Biochemist: This site on a bacterial HTH hxlR-type domain-containing protein mixes arginines and polar helical side chains with a stretch rich in valine and proline. Burying a charge without a partner is costly, while nonpolar surface is best kept from water. How does a 66-residue minibinder handle both?

The target is: MTRGDLLDPACPTRRLLDRIGTKWVSMIVKLLAESAGELRFAELRRAARGISQKMLAQTLHGLERDGLVARRVEPSVPPAVHYSLTELGRSLVAPLNVVREWAEANMAAIDSARTHYDQR

The starting binder is: MTLKERALDYYDDVEALLIAAAFEGRKPNLKNFYAARRMLEREIEASEGEDRAGLREIYRLFKAAL

Folding the sequences together gives this model.
């Protein structure tokens, strides 16, 4: 099964969407896209307030494995770990921005619907 | 940036290397972790007051990580 049919449970596109469809991926990609180059792990953690060290490392590992992020270990003492978007990773910025902008524009309507639902 | 904040950044970076090794199924290389901890020990010895107290807080993170 090499072509994606999103409605097919075995579709590899489903698994990719699961991996990149988290708020952490959107935030990390945005932060890296806004930087002039690389960001240190510590800088990413500070900027993505609320993410745990483990969750950030796990998310970055997945992005690196998918070829969306490059990791560079600076051999200083102590070492610094740097991340940047690959060319493929940069191509993900615009799609993620569209989804984020839709969410931001519609949050009030969504919150209202949720309140109404919960009052049932 | 305070001495405490800089030390926390170093802790985050070396912990990220340990966590990455775990995700990749590799044995962690602790040389960088211990090198960072030894550097912090020297900074604590060279500091005083609020700087020393702040560095000691980060040192507890290094000790608790193992």
């Amino acid at each position: 099964m090499t072509r994606g049919d999103l409605l097919d449970p075995a579709c590899p596109t489903r698994r990719l969407l699961d991996r990149i469809g988290t708020k952490w991926v959107s935030m990390i990609v945005k932060l890296l896209a806004e930087s002039a180059g690389e960001l240190r792990f510590a800088e990413l953690r500070r900027a993505a307030r609320g993410i745990s060290q483990k969750m950030l490392a796990q998310t970055l590992h997945g992005l690196e494995r998918d070829g969306l992020v490059a990791r560079r270990v600076e051999p200083s003492v102590p070492p610094a770990v740097h991340y940047s978007l690959t060319e493929l990773g940069r191509s993900l910025v615009a799609p993620l921005n569209v989804v984020r902008e839709w969410a931001e524009a519609n949050m009030a309507a969504i919150d209202s619907a949720r309140t109404h639902y919960d009052q049932r | 940036m305070t001495l405490k904040e800089r030390a926390l950044d170093y802790y985050d970076d070396v912990e990220a290397l340990l966590i990455a090794a775990a995700f990749e199924g590799r044995k962690p290389n602790l040389k960088n972790f211990y090198a960072a901890r030894r550097m912090l020990e020297r900074e604590i010895e060279a500091s005083e007051g609020e700087d020393r107290a702040g560095l000691r807080e980060i040192y507890r993170l290094f000790k608790a990580a193992l």

Structural biologist: All structures and binding effects here are model predictions, not experimental findings. Each mutant carries swaps in the binder and is compared with the parent sequence, meaning the best design so far. The starting binder has no reliably predicted position on the target.

Biochemist: Would you keep the mutant with D13S in helix 1 and N32D in helix 2, or drop it?

Structural biologist: Drop it; predicted binding suffers. One helix loses a carboxylate and the other gains one. Neither design docks convincingly, so contacts cannot tell us which swap matters.

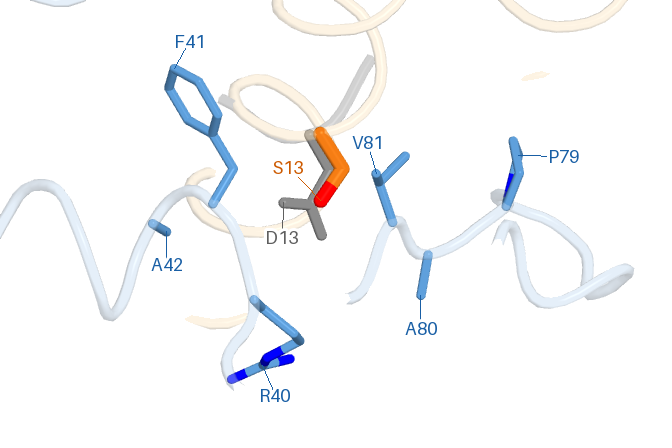
Binder swap D13S, with the old side chain gray, the new one orange, and target residues including R40, A42 and V81 blue. The close-ups each come from a single predicted structure, whose polar contacts are dashed; only those that persist from model to model count as bonds in the text.

Biochemist: Would Y11F, in helix 1, be preferred over the parent sequence?

Structural biologist: No; neither is predicted to bind better, so the parent stays. The ring loses only its hydroxyl, and the binder's placement remains uncertain.

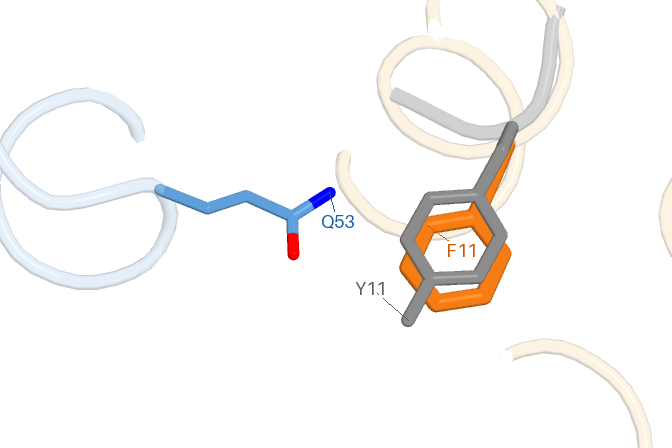
Binder swap Y11F with target Q53.

Biochemist: Is binding worse or better with Y10E, next door?

Structural biologist: Worse, as modelled, so Y10 stays. Trading an aromatic ring for an acid may remove useful packing surface, though there are no dependable contacts to confirm that.

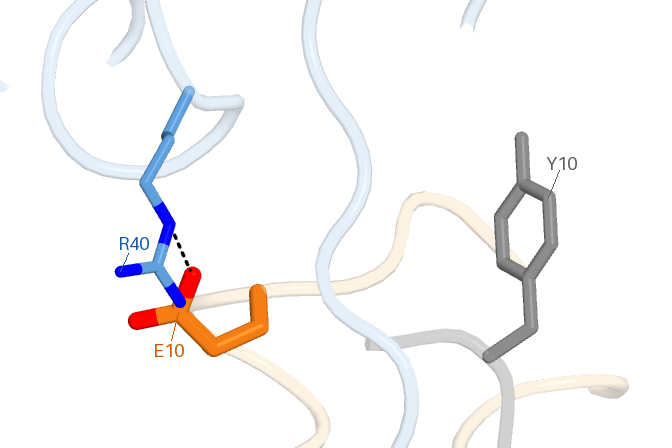
Binder swap Y10E with target R40, the old binder laid onto the new pose.

Biochemist: How does E24K, farther along helix 1, compare with the parent sequence in affinity?

Structural biologist: It is predicted to fall short, and is set aside. The charge reverses, so perhaps an acid suits this position better, but neither binder is placed well enough to name a partner.

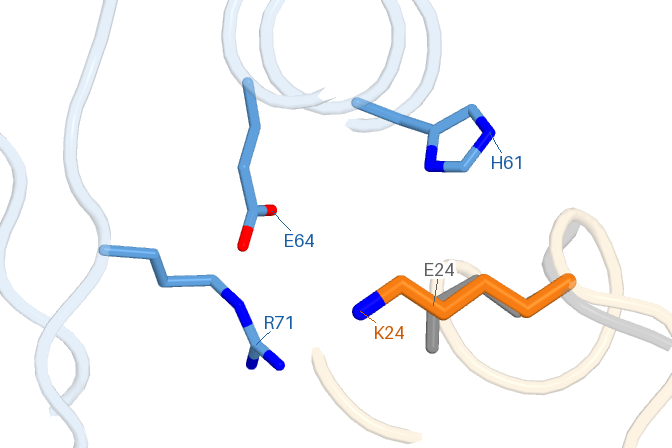
Binder swap E24K with target H61, E64 and R71.

Biochemist: Does Y10R with E24M improve binding?

Structural biologist: No, computed binding declines, and the parent stands. A ring becomes a cation and an acid becomes nonpolar. With docking still unresolved, I cannot separate their effects.

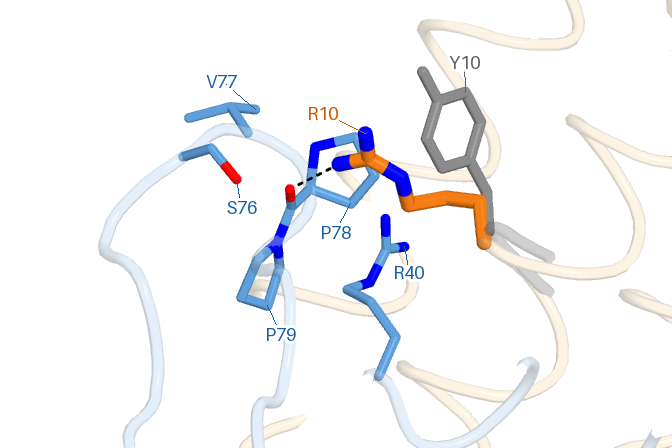
Binder swap Y10R with target R40, V77, P78 and P79.

Biochemist: Is F23D, also in helix 1, a stronger or weaker binder than the parent sequence?

Structural biologist: Weaker, by prediction, so it is dropped. A large hydrophobic ring becomes a short acid. The position may prefer nonpolar character, although no trustworthy contacts show why.

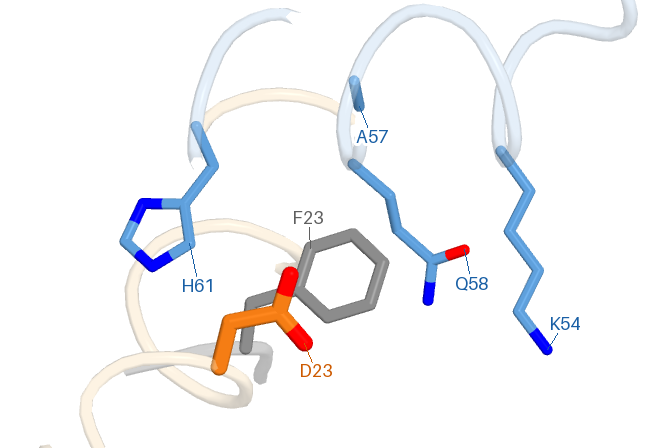
Binder swap F23D with target K54, A57, Q58 and H61.

Biochemist: Would you keep or drop D12Y with A16Y?

Structural biologist: Either way; expected binding hardly shifts, so the parent is retained. Helix 1 gains two bulky rings in place of an acid and a methyl group, yet still finds no definite seat.

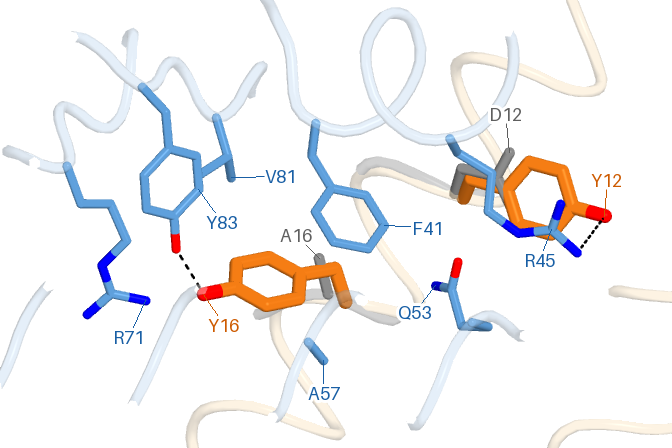
Binder swaps D12Y and A16Y with target residues including F41, R45, Q53 and V81.

Biochemist: Would E15M with F23L be preferred for engaging the target?

Structural biologist: Yes, it is predicted to bind far better, and becomes the parent sequence. The binder now has a well-defined position: its M15 rests against target Q53, and its L23 against target Q58 and H61. Plausibly, these flexible nonpolar side chains fit over the carbon-rich parts of polar residues. The swaps arrive together, so neither gets sole credit.

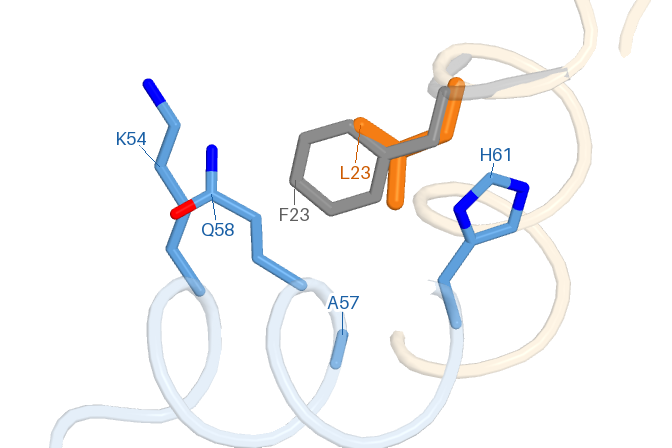
Binder swap F23L with target K54, A57, Q58 and H61.

Biochemist: Is binding worse or better with L17W, in helix 1?

Structural biologist: Far worse in the prediction, so leucine stays. Binder L17 nestles among target V73, P79 and V81, whereas tryptophan keeps only P79. Binder V14 gains target P78, but binder D13 loses its packing against target R40 and A80, and binder E24 against target H61. The indole seems too large for this patch, displacing the helix.

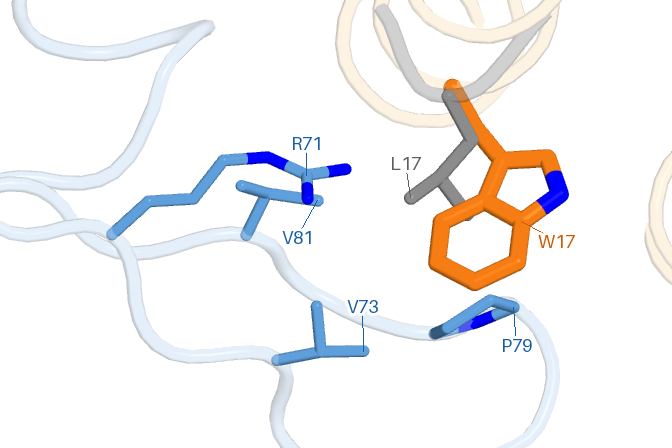
Binder swap L17W with target R71, V73, P79 and V81.

Biochemist: How does D9E with N32K compare with the parent sequence?

Structural biologist: Its predicted affinity falls far short, and both swaps are discarded. Binder D9, in helix 1, lies against target A42 and forms a salt bridge with R46; glutamate keeps both and adds a bridge to target R40. Binder residue 32 meets target P79 either way, while binder A36 loses its packing against target P78. These contacts do not readily explain so large a decline.

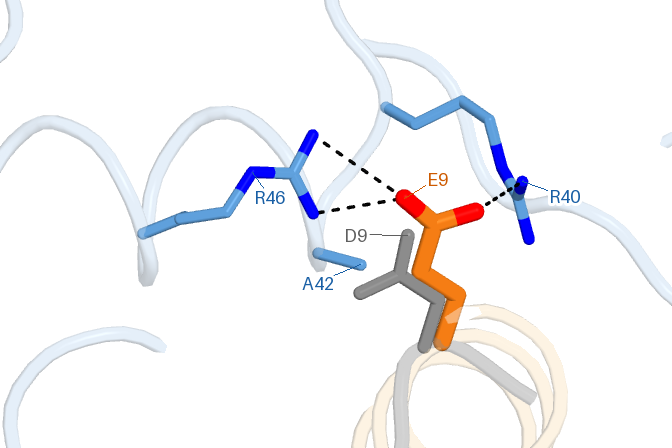
Binder swap D9E with target R40, A42 and R46.

Biochemist: Does E24N with A35F improve on the parent sequence?

Structural biologist: No, modelled binding declines, so neither is kept. Binder E24 leans on target H61 and pairs with R71, despite sitting near the acidic target E64. Asparagine only grazes H61. In helix 2, F35 covers target V77, which alanine scarcely reaches, but binder A36 slips from target P78. The lost interactions may outweigh the ring's contribution.

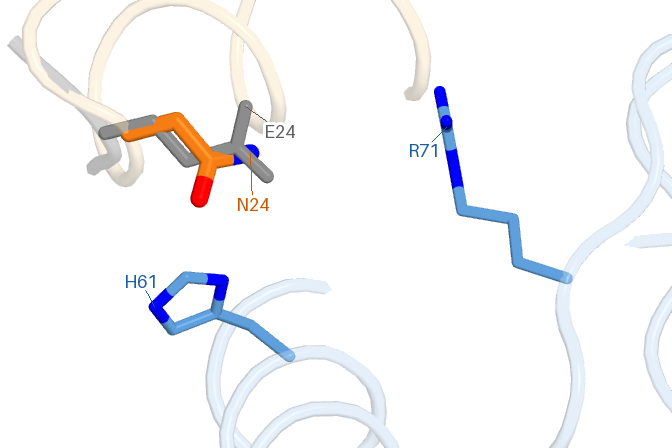
Binder swap E24N with target H61 and R71.

Biochemist: Is the mutant with L17I and I19L stronger or weaker?

Structural biologist: Stronger, as predicted, and it becomes the parent sequence. Both helix 1 swaps move a branch without changing size. Binder I17 retains target P79 and V81 but not V73, and L19 retains target Q53 and A57. Binder L23 adds target A57, and binder R26 no longer sits near the positive target R71. Binder D13 and A36 lose packing against target R40 and P78, respectively. Better fit and less repulsion could explain the gain, but neither swap is isolated.

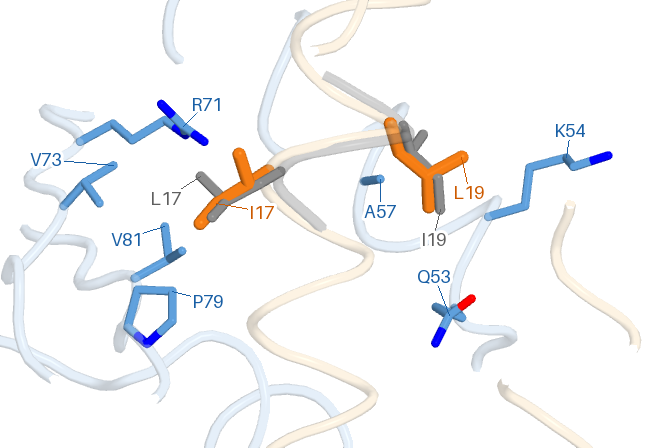
Binder swaps L17I and I19L with target residues including Q53, A57, P79 and V81.

Biochemist: Would you keep D9A with I17N, or drop it?

Structural biologist: Drop it; predicted binding suffers greatly. Binder A9 cannot form the salt bridge to target R46 and only brushes R40 and A42. Polar N17 skims the target patch where isoleucine sits snugly. Binder V14 shifts from target P79 to P78, which binder A36 gains and M39 loses, and binder R26 again approaches target R71. Losing both an ion pair and hydrophobic burial is a likely cause.

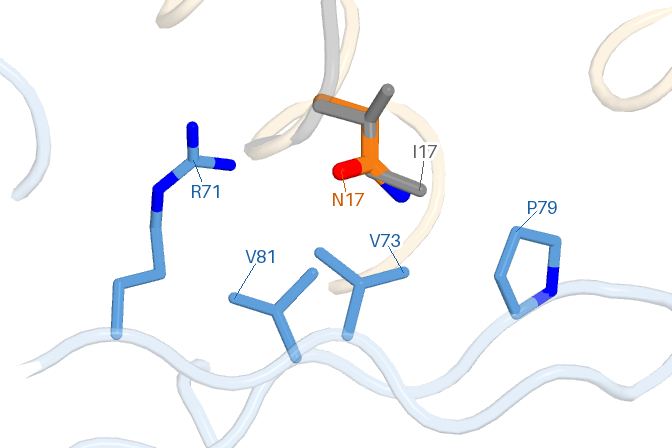
Binder swap I17N with target R71, V73, P79 and V81.

Biochemist: Would Y11S with N32V be preferred over the parent sequence?

Structural biologist: No, the parent is predicted to bind far better, and stays. Its Y11 lightly touches target Q53 and its N32 lies against target P79, while the mutant cannot be placed reliably. Serine and valine are both modest helix formers, so the binder's own structure might suffer, but that is conjecture.

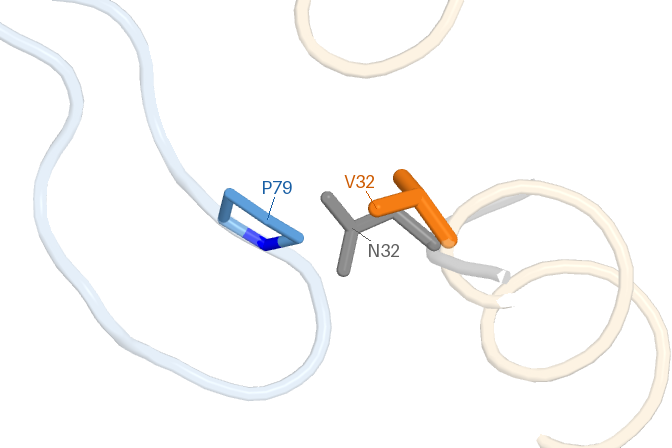
Binder swap N32V with target P79.

Biochemist: Is binding worse or better with I17L and L23P?

Structural biologist: Far worse, as computed, so both are rejected. Binder L17 regains target V73, but P23 loses target A57 and Q58, keeping only H61. Target R71 gains a salt bridge from binder E24 and a repulsive neighbour in binder R26. I suspect the proline, which disrupts helical hydrogen bonding, since an earlier parent accommodates L17.

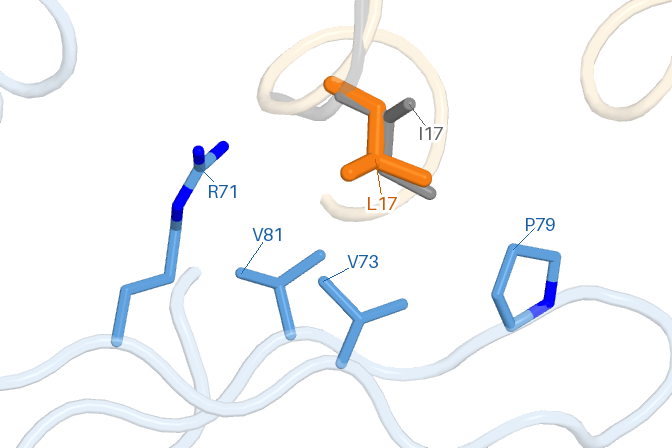
Binder swap I17L with target R71, V73, P79 and V81.

Biochemist: How does A36T, in helix 2, compare in affinity?

Structural biologist: It is predicted to outperform the parent sequence, and replaces it. Alanine hardly reaches target P78, whereas threonine settles against it. Binder A35 also gains target V77, binder A16 meets target V81, and binder D13 hydrogen-bonds to that valine's backbone. A little extra bulk appears to fill a gap and seat both helices more closely.

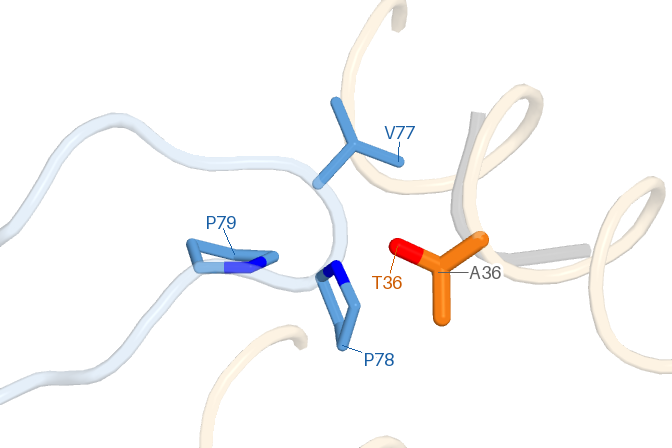
Binder swap A36T with target V77, P78 and P79.

Biochemist: Does D9E with I17E improve binding?

Structural biologist: No, predicted binding declines sharply, and the parent stands. Binder E9 keeps target A42 but bridges to R40 instead of R46. Binder E17 makes no lasting contact, where this parent's isoleucine meets target V73, P79 and V81. Binder R6, Y10 and D13 gain some packing, but binder D12 loses target A42 and its salt bridge to R45, and D13 loses its hydrogen bond to the target A42 backbone. A charge facing nonpolar surface is probably costly, though D9E may contribute.

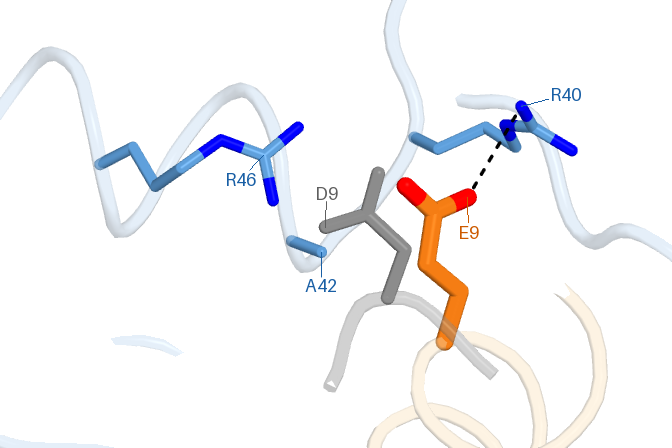
Binder swap D9E with target R40, A42 and R46.

Biochemist: Which design comes out best overall?

Structural biologist: The one carrying E15M, L17I, I19L, F23L and A36T. It is predicted to bind far better than the start, with a confidently modelled interface.

Its sequence is: MTLKERALDYYDDVMAILLAAALEGRKPNLKNFYATRRMLEREIEASEGEDRAGLREIYRLFKAAL

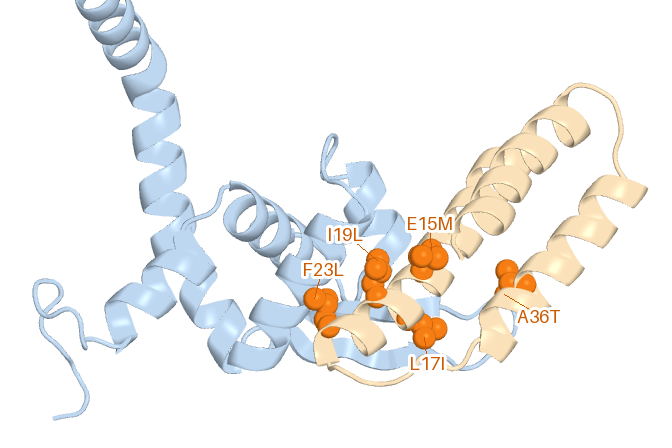
The final complex, with the target pale blue, the binder pale orange, and side chains that differ from the start as orange spheres.

Biochemist: What does this target want from a binder?

Structural biologist: The predictions favor a first helix with an acidic stretch followed by a nonpolar face. Binder D9, D12 and D13 pair with target R46, R45 and R40, respectively. Binder I17 supplies a medium-sized aliphatic side chain for target V73, P79 and V81, beside the small A16 against target F41 and V81. Nonpolar M15, L19 and L23 follow the target helix along Q53, A57, Q58 and H61. An acid is favored at binder position 24, although its final contacts do not explain why.

The target's V77, P78 and P79 loop is cradled by binder Y10 and V14 from helix 1, and N32, A35, T36 and M39 from helix 2, with threonine favored over alanine at 36.

Single swaps argue against tryptophan at binder position 17, acids at 10 or 23, and lysine at 24. Paired swaps, less conclusively, argue against polar residues at 17, proline at 23, and replacing D9, D13 or N32. Overall, the predictions favor close fit and matched chemistry, since an extra ring or salt bridge does not guarantee a gain.